Side-chain replacements in a nanobody against a bacterial AIG2-like protein

The surface this nanobody covers is made of helices and the loops beside them. The helices present methionine, leucine and proline side chains among polar ones, while the loops contribute several aromatic rings and glutamates. It belongs to a bacterial gamma-glutamylcyclotransferase AIG2-like domain-containing protein.

Target sequence: MQHYLFVYGTLRQNANHPMHQLLAEHSCFGAMARYQARLYQVDYYPGAVPSNNSADQVVGELYQLIQPELLLPALDNYEECSPQFAQPHEYRREQQSVMLENGNSVVAWVYVYNRSTKGLTLIQSGDFLADKIAQ

Starting nanobody (VHH, 121 residues): EVQLVESGGGVVQPGGSLRLSCAASGFTSDNSFMSWVRQAPGKGPEWVSSISWSGVLKLYADSVKGRFTISRDNSKNTLYLQMNSLRPEDTALYYCARDLLTKKGRKFDYSSQGTLVTVSS

Predicted starting complex, target first:
């Protein structure tokens, strides 16, 4: 059984968060990918919400998980969506379709933002790291 | 009922080595990290290194990379920190803690009392 994870925020390779090392050591980088969703600035970290509008695209990284049984519970804690955290969780982990640059689709785990986006700033580029250095 | 007991501190010359141990009891399995933290006199706590419950993932502060090695022995429920090439700036009280690392930050919900490491010529 192949497990993929799509990351678009603080877990990305260049987001400079130590938890990326957890991801890197339990996975293989597959490709850059896009997820049909809207990207919001939640705090210092973003949140993506699925969208029916094909113009809404979130940029991220697709990883093939080597040890999903070890990695996913740790990431659920990191995203505060494991059972020890009070409901409603800020994120939920779902399987979603993401698109590779070659046009192929892959089903991957995604941490989807699970709260209201009212009042949150839209990241118009859909790319969390591009906007951090956008001048 | 959760207890963390550390040992292995002492006085050592610059360039020397020490190995710290932290025995844990009363823990149930979970997905949190175990961490070493140090506090130099007059300074705030500084995270040093972390290891996942499985022992597979290890993280290090930049100040100790290449010199310190974290490990654990699951059969003894014991955490270790091998400190090599010690420097005077490594002088601190070292303690171990359970680390609730989330995207919102670190929170240590259980910690040991600490063992003093002194690096002086």
């Amino acid at each position: 059984m192949q497990h993929y994870l799509f990351v678009y925020g603080t877990l990305r390779q260049n987001a400079n968060h130590p938890m990326h090392q957890l991801l890197a050591e339990h996975s293989c980088f597959g490709a850059m990918a896009r997820y049909q969703a809207r990207l919001y600035q939640v705090d210092y970290y973003p949140g993506a919400v699925p969208s029916n509008n094909s113009a809404d695209q979130v940029v991220g990284e697709l990883y093939q998980l080597i040890q999903p049984e070890l990695l996913l519970p740790a990431l659920d804690n990191y995203e505060e969506c494991s059972p020890q955290f009070a409901q409603p969780h800020e994120y939920r982990r779902e399987q979603q379709s993401v698109m590779l640059e070659n046009g192929n689709s892959v089903v991957a785990w995604v941490y989807v933002y699970n709260r209201s986006t009212k009042g949150l700033t839209l990241i118009q580029s859909g790319d969390f790291l591009a906007d951090k250095i956008a001048q | 009922e959760v207890q963390l007991v550390e040992s292995g501190g002492g006085v050592v010359q610059p360039g020397g080595s020490l190995r710290l141990s932290c025995a844990a009891s009363g823990f149930t399995s979970d997905n949190s990290f175990m961490s070493w933290v140090r506090q130099a006199p007059g300074k705030g706590p500084e995270w040093v290194s972390s290891i996942s419950w499985s022992g597979v993932l290890k993280l290090y502060a930049d100040s100790v990379k290449g010199r310190f090695t974290i490990s654990r022995d699951n059969s003894k429920n014991t955490l270790y920190l091998q400190m090599n090439s010690l420097r005077p700036e490594d002088t601190a009280l070292y303690y171990c803690a359970r680390d609730l690392l989330t995207k919102k930050g670190r929170k240590f919900d259980y910690s040991s009392q600490g063992t003093l490491v002194t690096v002086s010529s």

Every gain, loss and tie described here is a computed estimate, as is every structure, and nothing has been measured. Numbering runs sequentially along each chain, without an antibody scheme. Each variant is built on the best design so far, which I call the template, and replacements are always in the binder.

At the start, binder F33, L57, L59 and L101 cover the target helix that carries P18, M19, Q21 and L22, and binder N31 rests on target P73. Binder T102, K103 and K104, in the CDR3 loop, meet a patch of target tyrosines and glutamates.

Looking at S32->D, F33->Y and L59->D together, the predicted binding verdict is unfavorable. In the template, S32 grazes target N77, F33 lies against target M19, and L59 covers target P18 and Q21. The variant cannot be placed reliably on the target, so there are no new contacts to compare. Adding polarity at largely nonpolar contacts is a plausible cost, but no single replacement can be blamed.

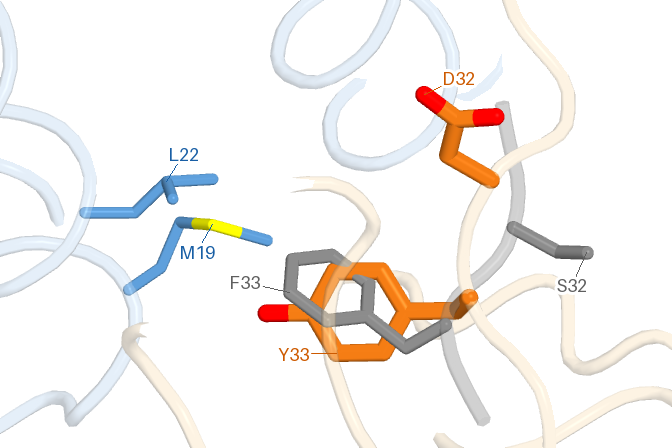
Binder F33->Y and S32->D near target M19 and L22, with old side chains in gray, new ones in orange and target residues in blue. Dashes in these pictures mark polar contacts in a single prediction; a bond that most other predictions lack is treated as absent in the text.

The K104->L form of the binder is predicted to grip the target about as tightly as the template. Lysine touches target Y45 and forms salt bridges with target E80 and E90, whereas leucine only leans on E80. The lysine also sits near the positive charge of target R115, which may offset what those bridges provide. The template keeps K104.

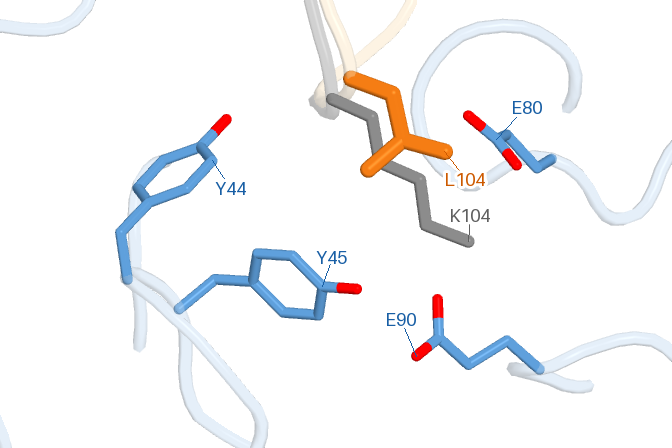
Binder K104->L with target Y44, Y45, E80 and E90.

Modelled binding after L101->Y is far better than that of the template. Leucine reaches only target M19, while tyrosine spans both H17 and M19, and a flat ring is generally a good partner for histidine and methionine. Contacts also appear elsewhere: binder S54 hydrogen-bonds to target H26, binder V56 makes a backbone hydrogen bond with target Q21, and binder L100 meets target Q84. Part of the gain may therefore come from better seating overall. This variant becomes the template.

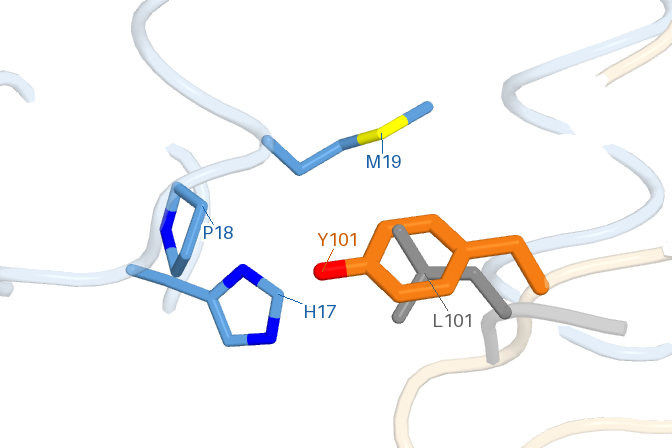
Binder L101->Y with target H17, P18 and M19.

Next to the template, the variant with F33->V, W53->V and K103->L is expected to bind far worse. Beforehand, F33 contacts target M19 and L22, and W53 contacts target H26, L70 and L71. K103 lies along target Y45 and Y78 and pairs with target E79. No trustworthy bound arrangement emerges for the variant. Shrinking two aromatics and removing a paired charge could each hurt, and their shares cannot be separated.

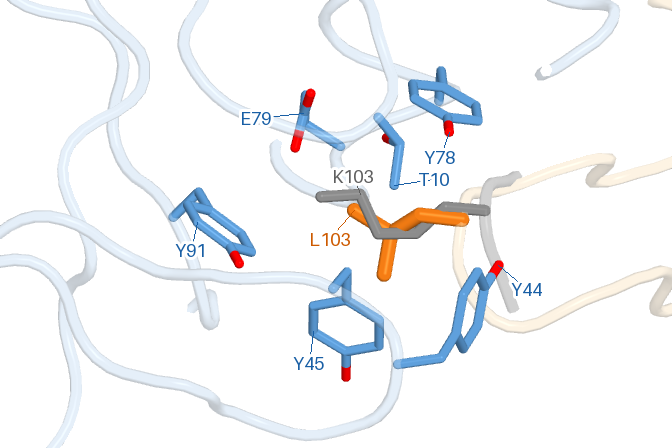
Binder K103->L with target T10, Y44, Y45, Y78, E79 and Y91.

Applied to the template, K103->Y disfavors predicted binding. Tyrosine keeps the backbone hydrogen bonds with target Y44 and Y78, adds packing against target E79, E80 and Y91, and hydrogen-bonds to target E90. However, the salt bridge to E79 is gone, as are the one from binder K104 to target E80 and the hydrogen bonds made by binder S54 and V56. This acidic patch seems to suit a slim, positive side chain better than a ring that touches more neighbors.

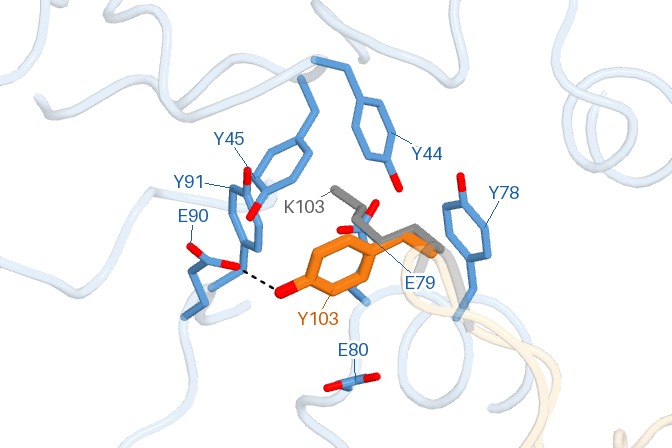
Binder K103->Y with target Y44, Y45, Y78, E79, E80, E90 and Y91.

For N31->Y, the computed verdict is neutral. Asparagine and tyrosine both rest on target L70 and P73, so the larger side chain finds no new partner. Binder K104 picks up a contact with target Y45, to no evident benefit, and the template stays as it is.

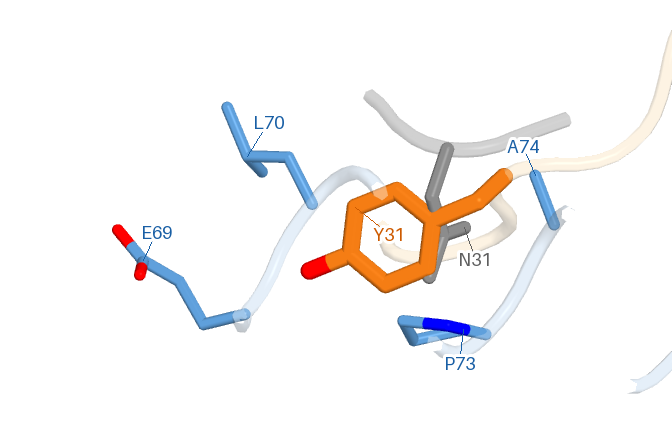
Binder N31->Y with target E69, L70, P73 and A74.

The form carrying N31->K, S52->F and S54->D is predicted to hold the target more tightly. S52 only brushes target L22, but F52 sits against target L22, H26, L70 and A74, bridging two helical stretches. D54 keeps the hydrogen bond to H26 and adds contact with L70, while K31 keeps L70 and gives up target P73. Nearby, binder L57 trades target P18 for L22, binder W53 leaves H26, and binder V56 loses its bond to target Q21. Filling a mostly hydrophobic space with phenylalanine is an appealing explanation, though this variant does not isolate it. All three replacements pass into the template.

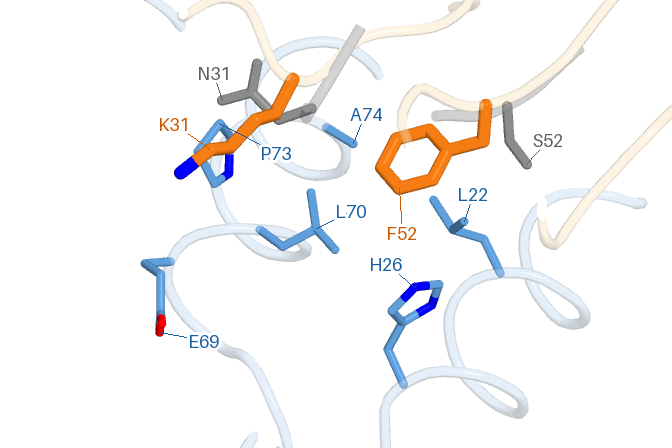
Binder N31->K and S52->F with target L22, H26, E69, L70, P73 and A74.

After T102->W, computed binding is far worse than the template's. Threonine fits among target Y78, E80 and F85 and hydrogen-bonds to E80. Tryptophan keeps only Y78 of these and meets target H17 and M19 instead. The whole binder shifts, taking its F52 off target L22 and H26 and its K31 off target L70. The indole is probably too large for the space threonine occupies.

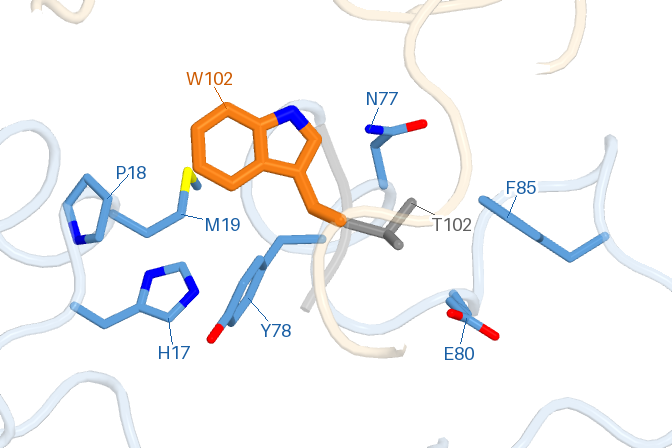
Binder T102->W with target H17, P18, M19, N77, Y78, E80 and F85.

Compared with the template, the Y101->L variant is predicted to bind worse. Returning to leucine preserves the contact with target M19 but drops target H17. This agrees with the earlier exchange in the opposite direction and suggests that reaching the histidine matters, so Y101 stays.

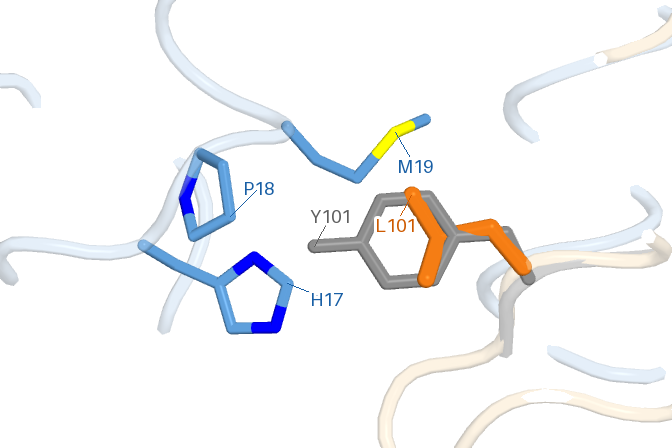
Binder Y101->L with target H17, P18 and M19.

Introducing T102->Q into the template works against modelled binding. Glutamine still touches target E80 and F85, but it lacks threonine's hydrogen bond to E80 and its contact with target Y78. Binder L100 also loses target Q84. Polarity alone is apparently not enough, perhaps because the short threonine holds its hydroxyl at just the distance the glutamate needs.

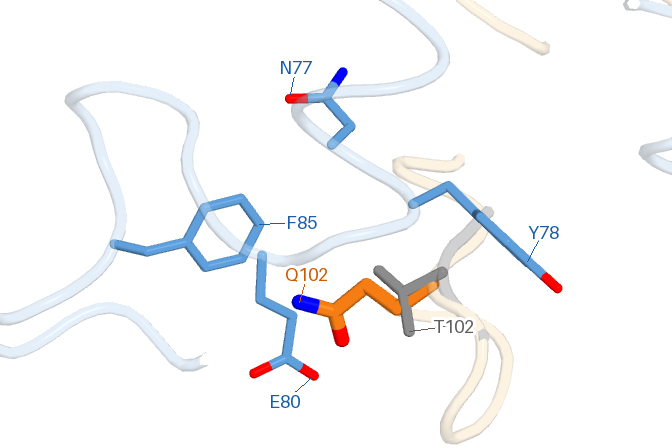
Binder T102->Q with target N77, Y78, E80 and F85.

With K31->P, the predicted verdict is favorable. Lysine contacts only target L70, whereas proline rests on both L70 and P73. Its compact nonpolar ring likely suits that surface, and it may also stiffen the CDR1 loop. Asparagine and tyrosine reach the same pair in earlier designs, but neither is compared directly with proline. P31 joins the template.

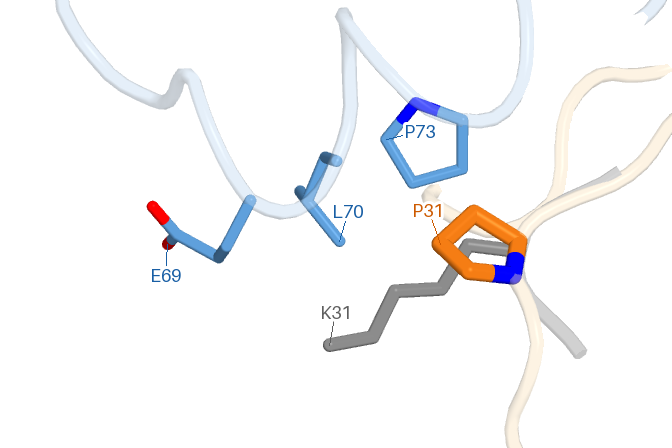
Binder K31->P with target E69, L70 and P73.

The L100->T form is expected to grip the target less tightly. Leucine lies across target N77, Q84 and F85, and threonine retains N77 and F85 without reaching Q84. The shorter, more polar side chain presumably buries less of this surface.

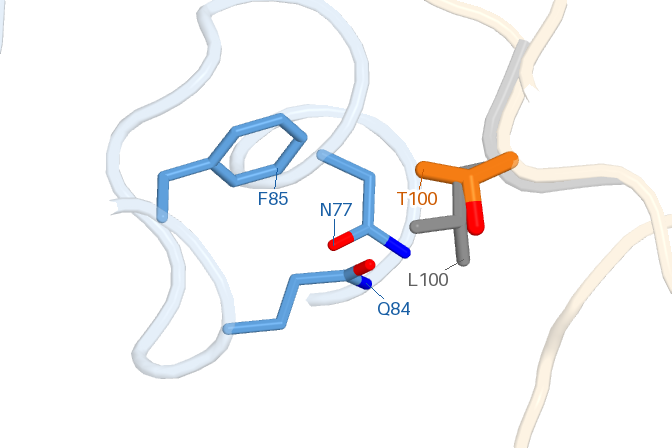
Binder L100->T with target N77, Q84 and F85.

Predicted binding after F33->Y, F52->S and L100->R falls far below that of the template. At all three positions, close packing gives way to glancing contact: Y33 with target M19 and L22, S52 with target L22, and R100 with target N77 and Q84. Binder W53 moves onto target L22 and A74, while binder P31 and D54 lose target L70. The result fits a broad loss of hydrophobic packing, without showing which replacement costs most.

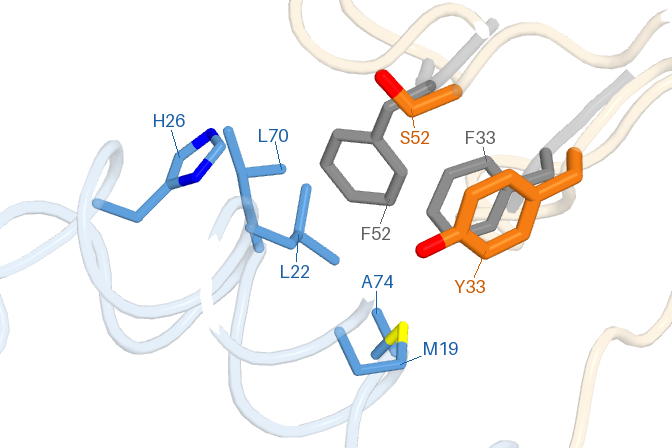
Binder F52->S and F33->Y with target M19, L22, H26, L70 and A74.

Set beside the template, the F33->I variant binds far worse in the prediction. Phenylalanine presses against target M19 and L22, while isoleucine holds no consistent contact with the target. The binder's neighboring aromatics rearrange, with F52 leaving target H26, L70 and A74 for M19, and W53 taking up L22 and H26. Since isoleucine is also hydrophobic, the ring's reach and flat shape are probably what count.

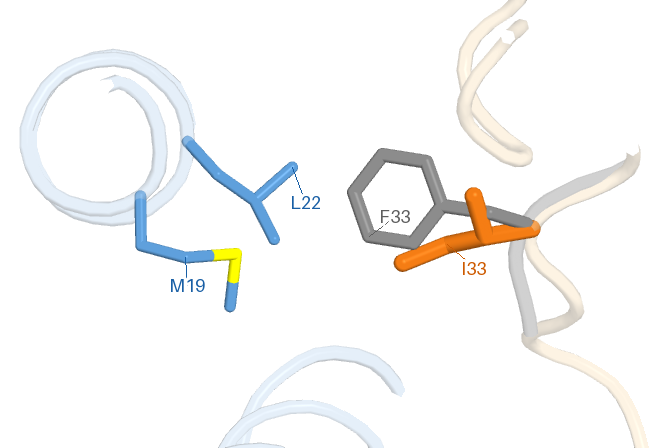
Binder F33->I with target M19 and L22.

In the template, Y101->F is computed to be binding-neutral. Phenylalanine keeps target H17 and M19 and also touches target P18. Taken with the leucine results, this suggests that the ring does the work and the hydroxyl is dispensable. The template retains tyrosine.

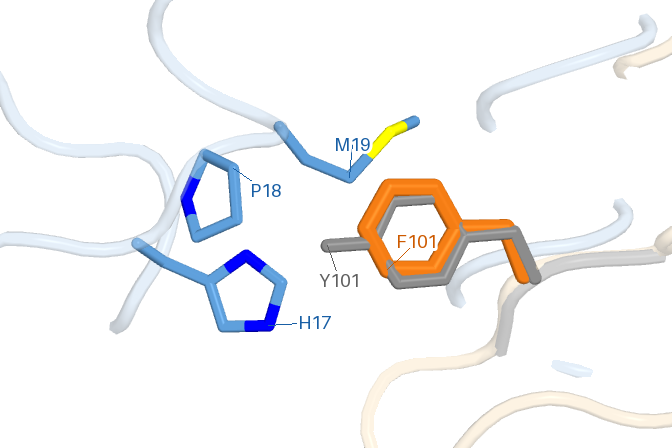
Binder Y101->F with target H17, P18 and M19.

Looking at L100->D, the modelled verdict is strongly unfavorable. Leucine's contacts with target N77, Q84 and F85 disappear, and aspartate finds no lasting partner. The binder settles differently, with its D30 and P31 now at target Q84 and P31 away from target L70 and P73. A carboxylate is costly to bury beside a phenyl ring, and the nearby target glutamates may repel it too.

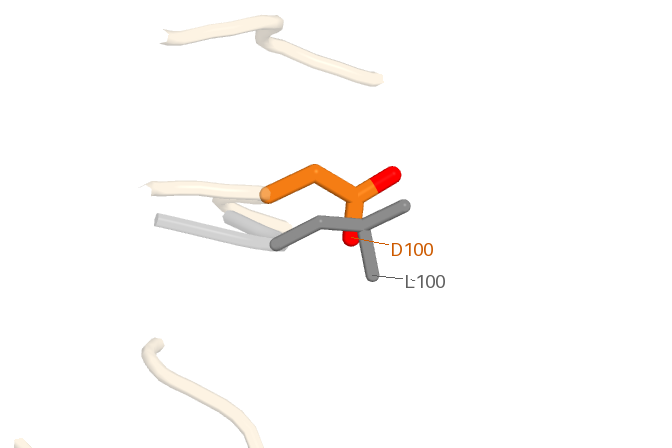
Binder L100->D, with the old binder laid onto the new pose and no target residue near enough to draw.

The Y101->R form has a weaker predicted grip on the target. Where tyrosine sits snugly on target H17 and M19, arginine only skims target M19, N77 and Y78. A new contact between binder K107 and target F85 does not make up the difference. A long, flexible, charged side chain seems a poor substitute for a ring here.

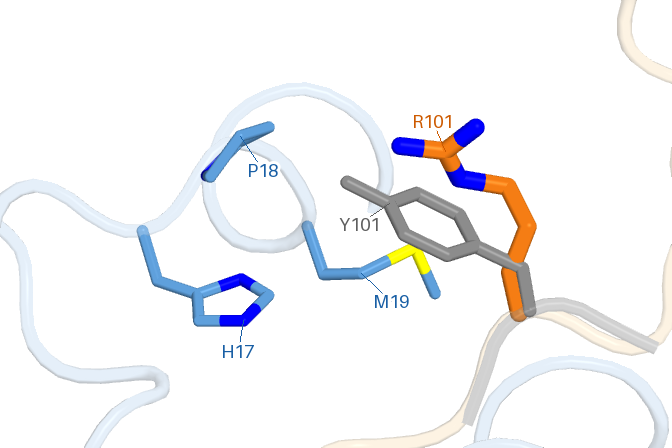
Binder Y101->R with target H17, P18 and M19.

Expected binding after V56->I is on par with that of the template. Valine contacts target E25 and H26, while isoleucine just grazes E25, and binder D54 loses target L70. The contacts do not explain why these losses cost so little. V56 stays.

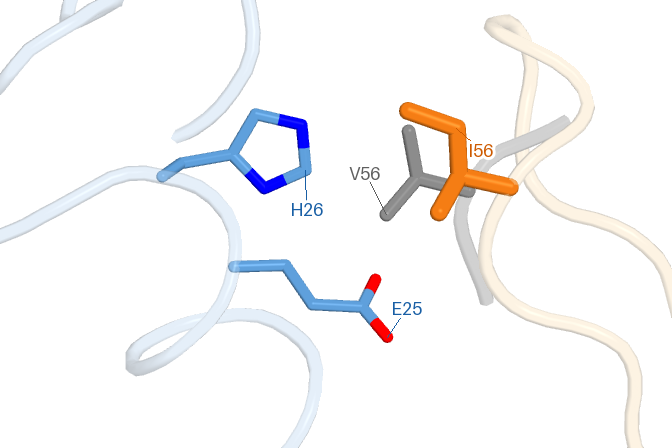
Binder V56->I with target E25 and H26.

The best design overall differs from the start by N31->P, S52->F, S54->D and L101->Y. It is predicted to bind far better than the starting nanobody, and its interface is modelled with confidence.

Final sequence: EVQLVESGGGVVQPGGSLRLSCAASGFTSDPSFMSWVRQAPGKGPEWVSSIFWDGVLKLYADSVKGRFTISRDNSKNTLYLQMNSLRPEDTALYYCARDLYTKKGRKFDYSSQGTLVTVSS

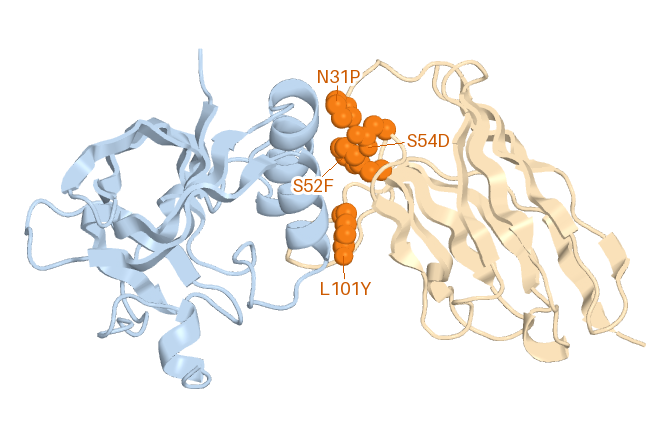
The whole final complex, with the target in pale blue, the binder in pale orange and the side chains that differ from the start as orange spheres.

What the predictions favor against this target is aromatic packing on the helices, combined with closely fitted polar contacts at the acidic patch. On the helices, that means phenylalanine at binder position 33 for target M19 and L22, and tyrosine or phenylalanine at binder 101 for target H17 and M19. Binder F52 and D54 cover the area around target H26 and L70, although their support comes only from combined replacements. Proline does better than lysine at binder 31, against target L70 and P73.

In the rest of CDR3, the predictions favor leucine at 100 across target N77, Q84 and F85, a small threonine at 102 bonded to target E80, and lysine at 103 paired with target E79. Binder positions 56 and 104 each tolerate the one alternative tried. The things to avoid in the binder are giving up the ring at 33 or 101, putting a polar or especially an acidic side chain at 100, enlarging 102, and trading the charge at 103 for bulk.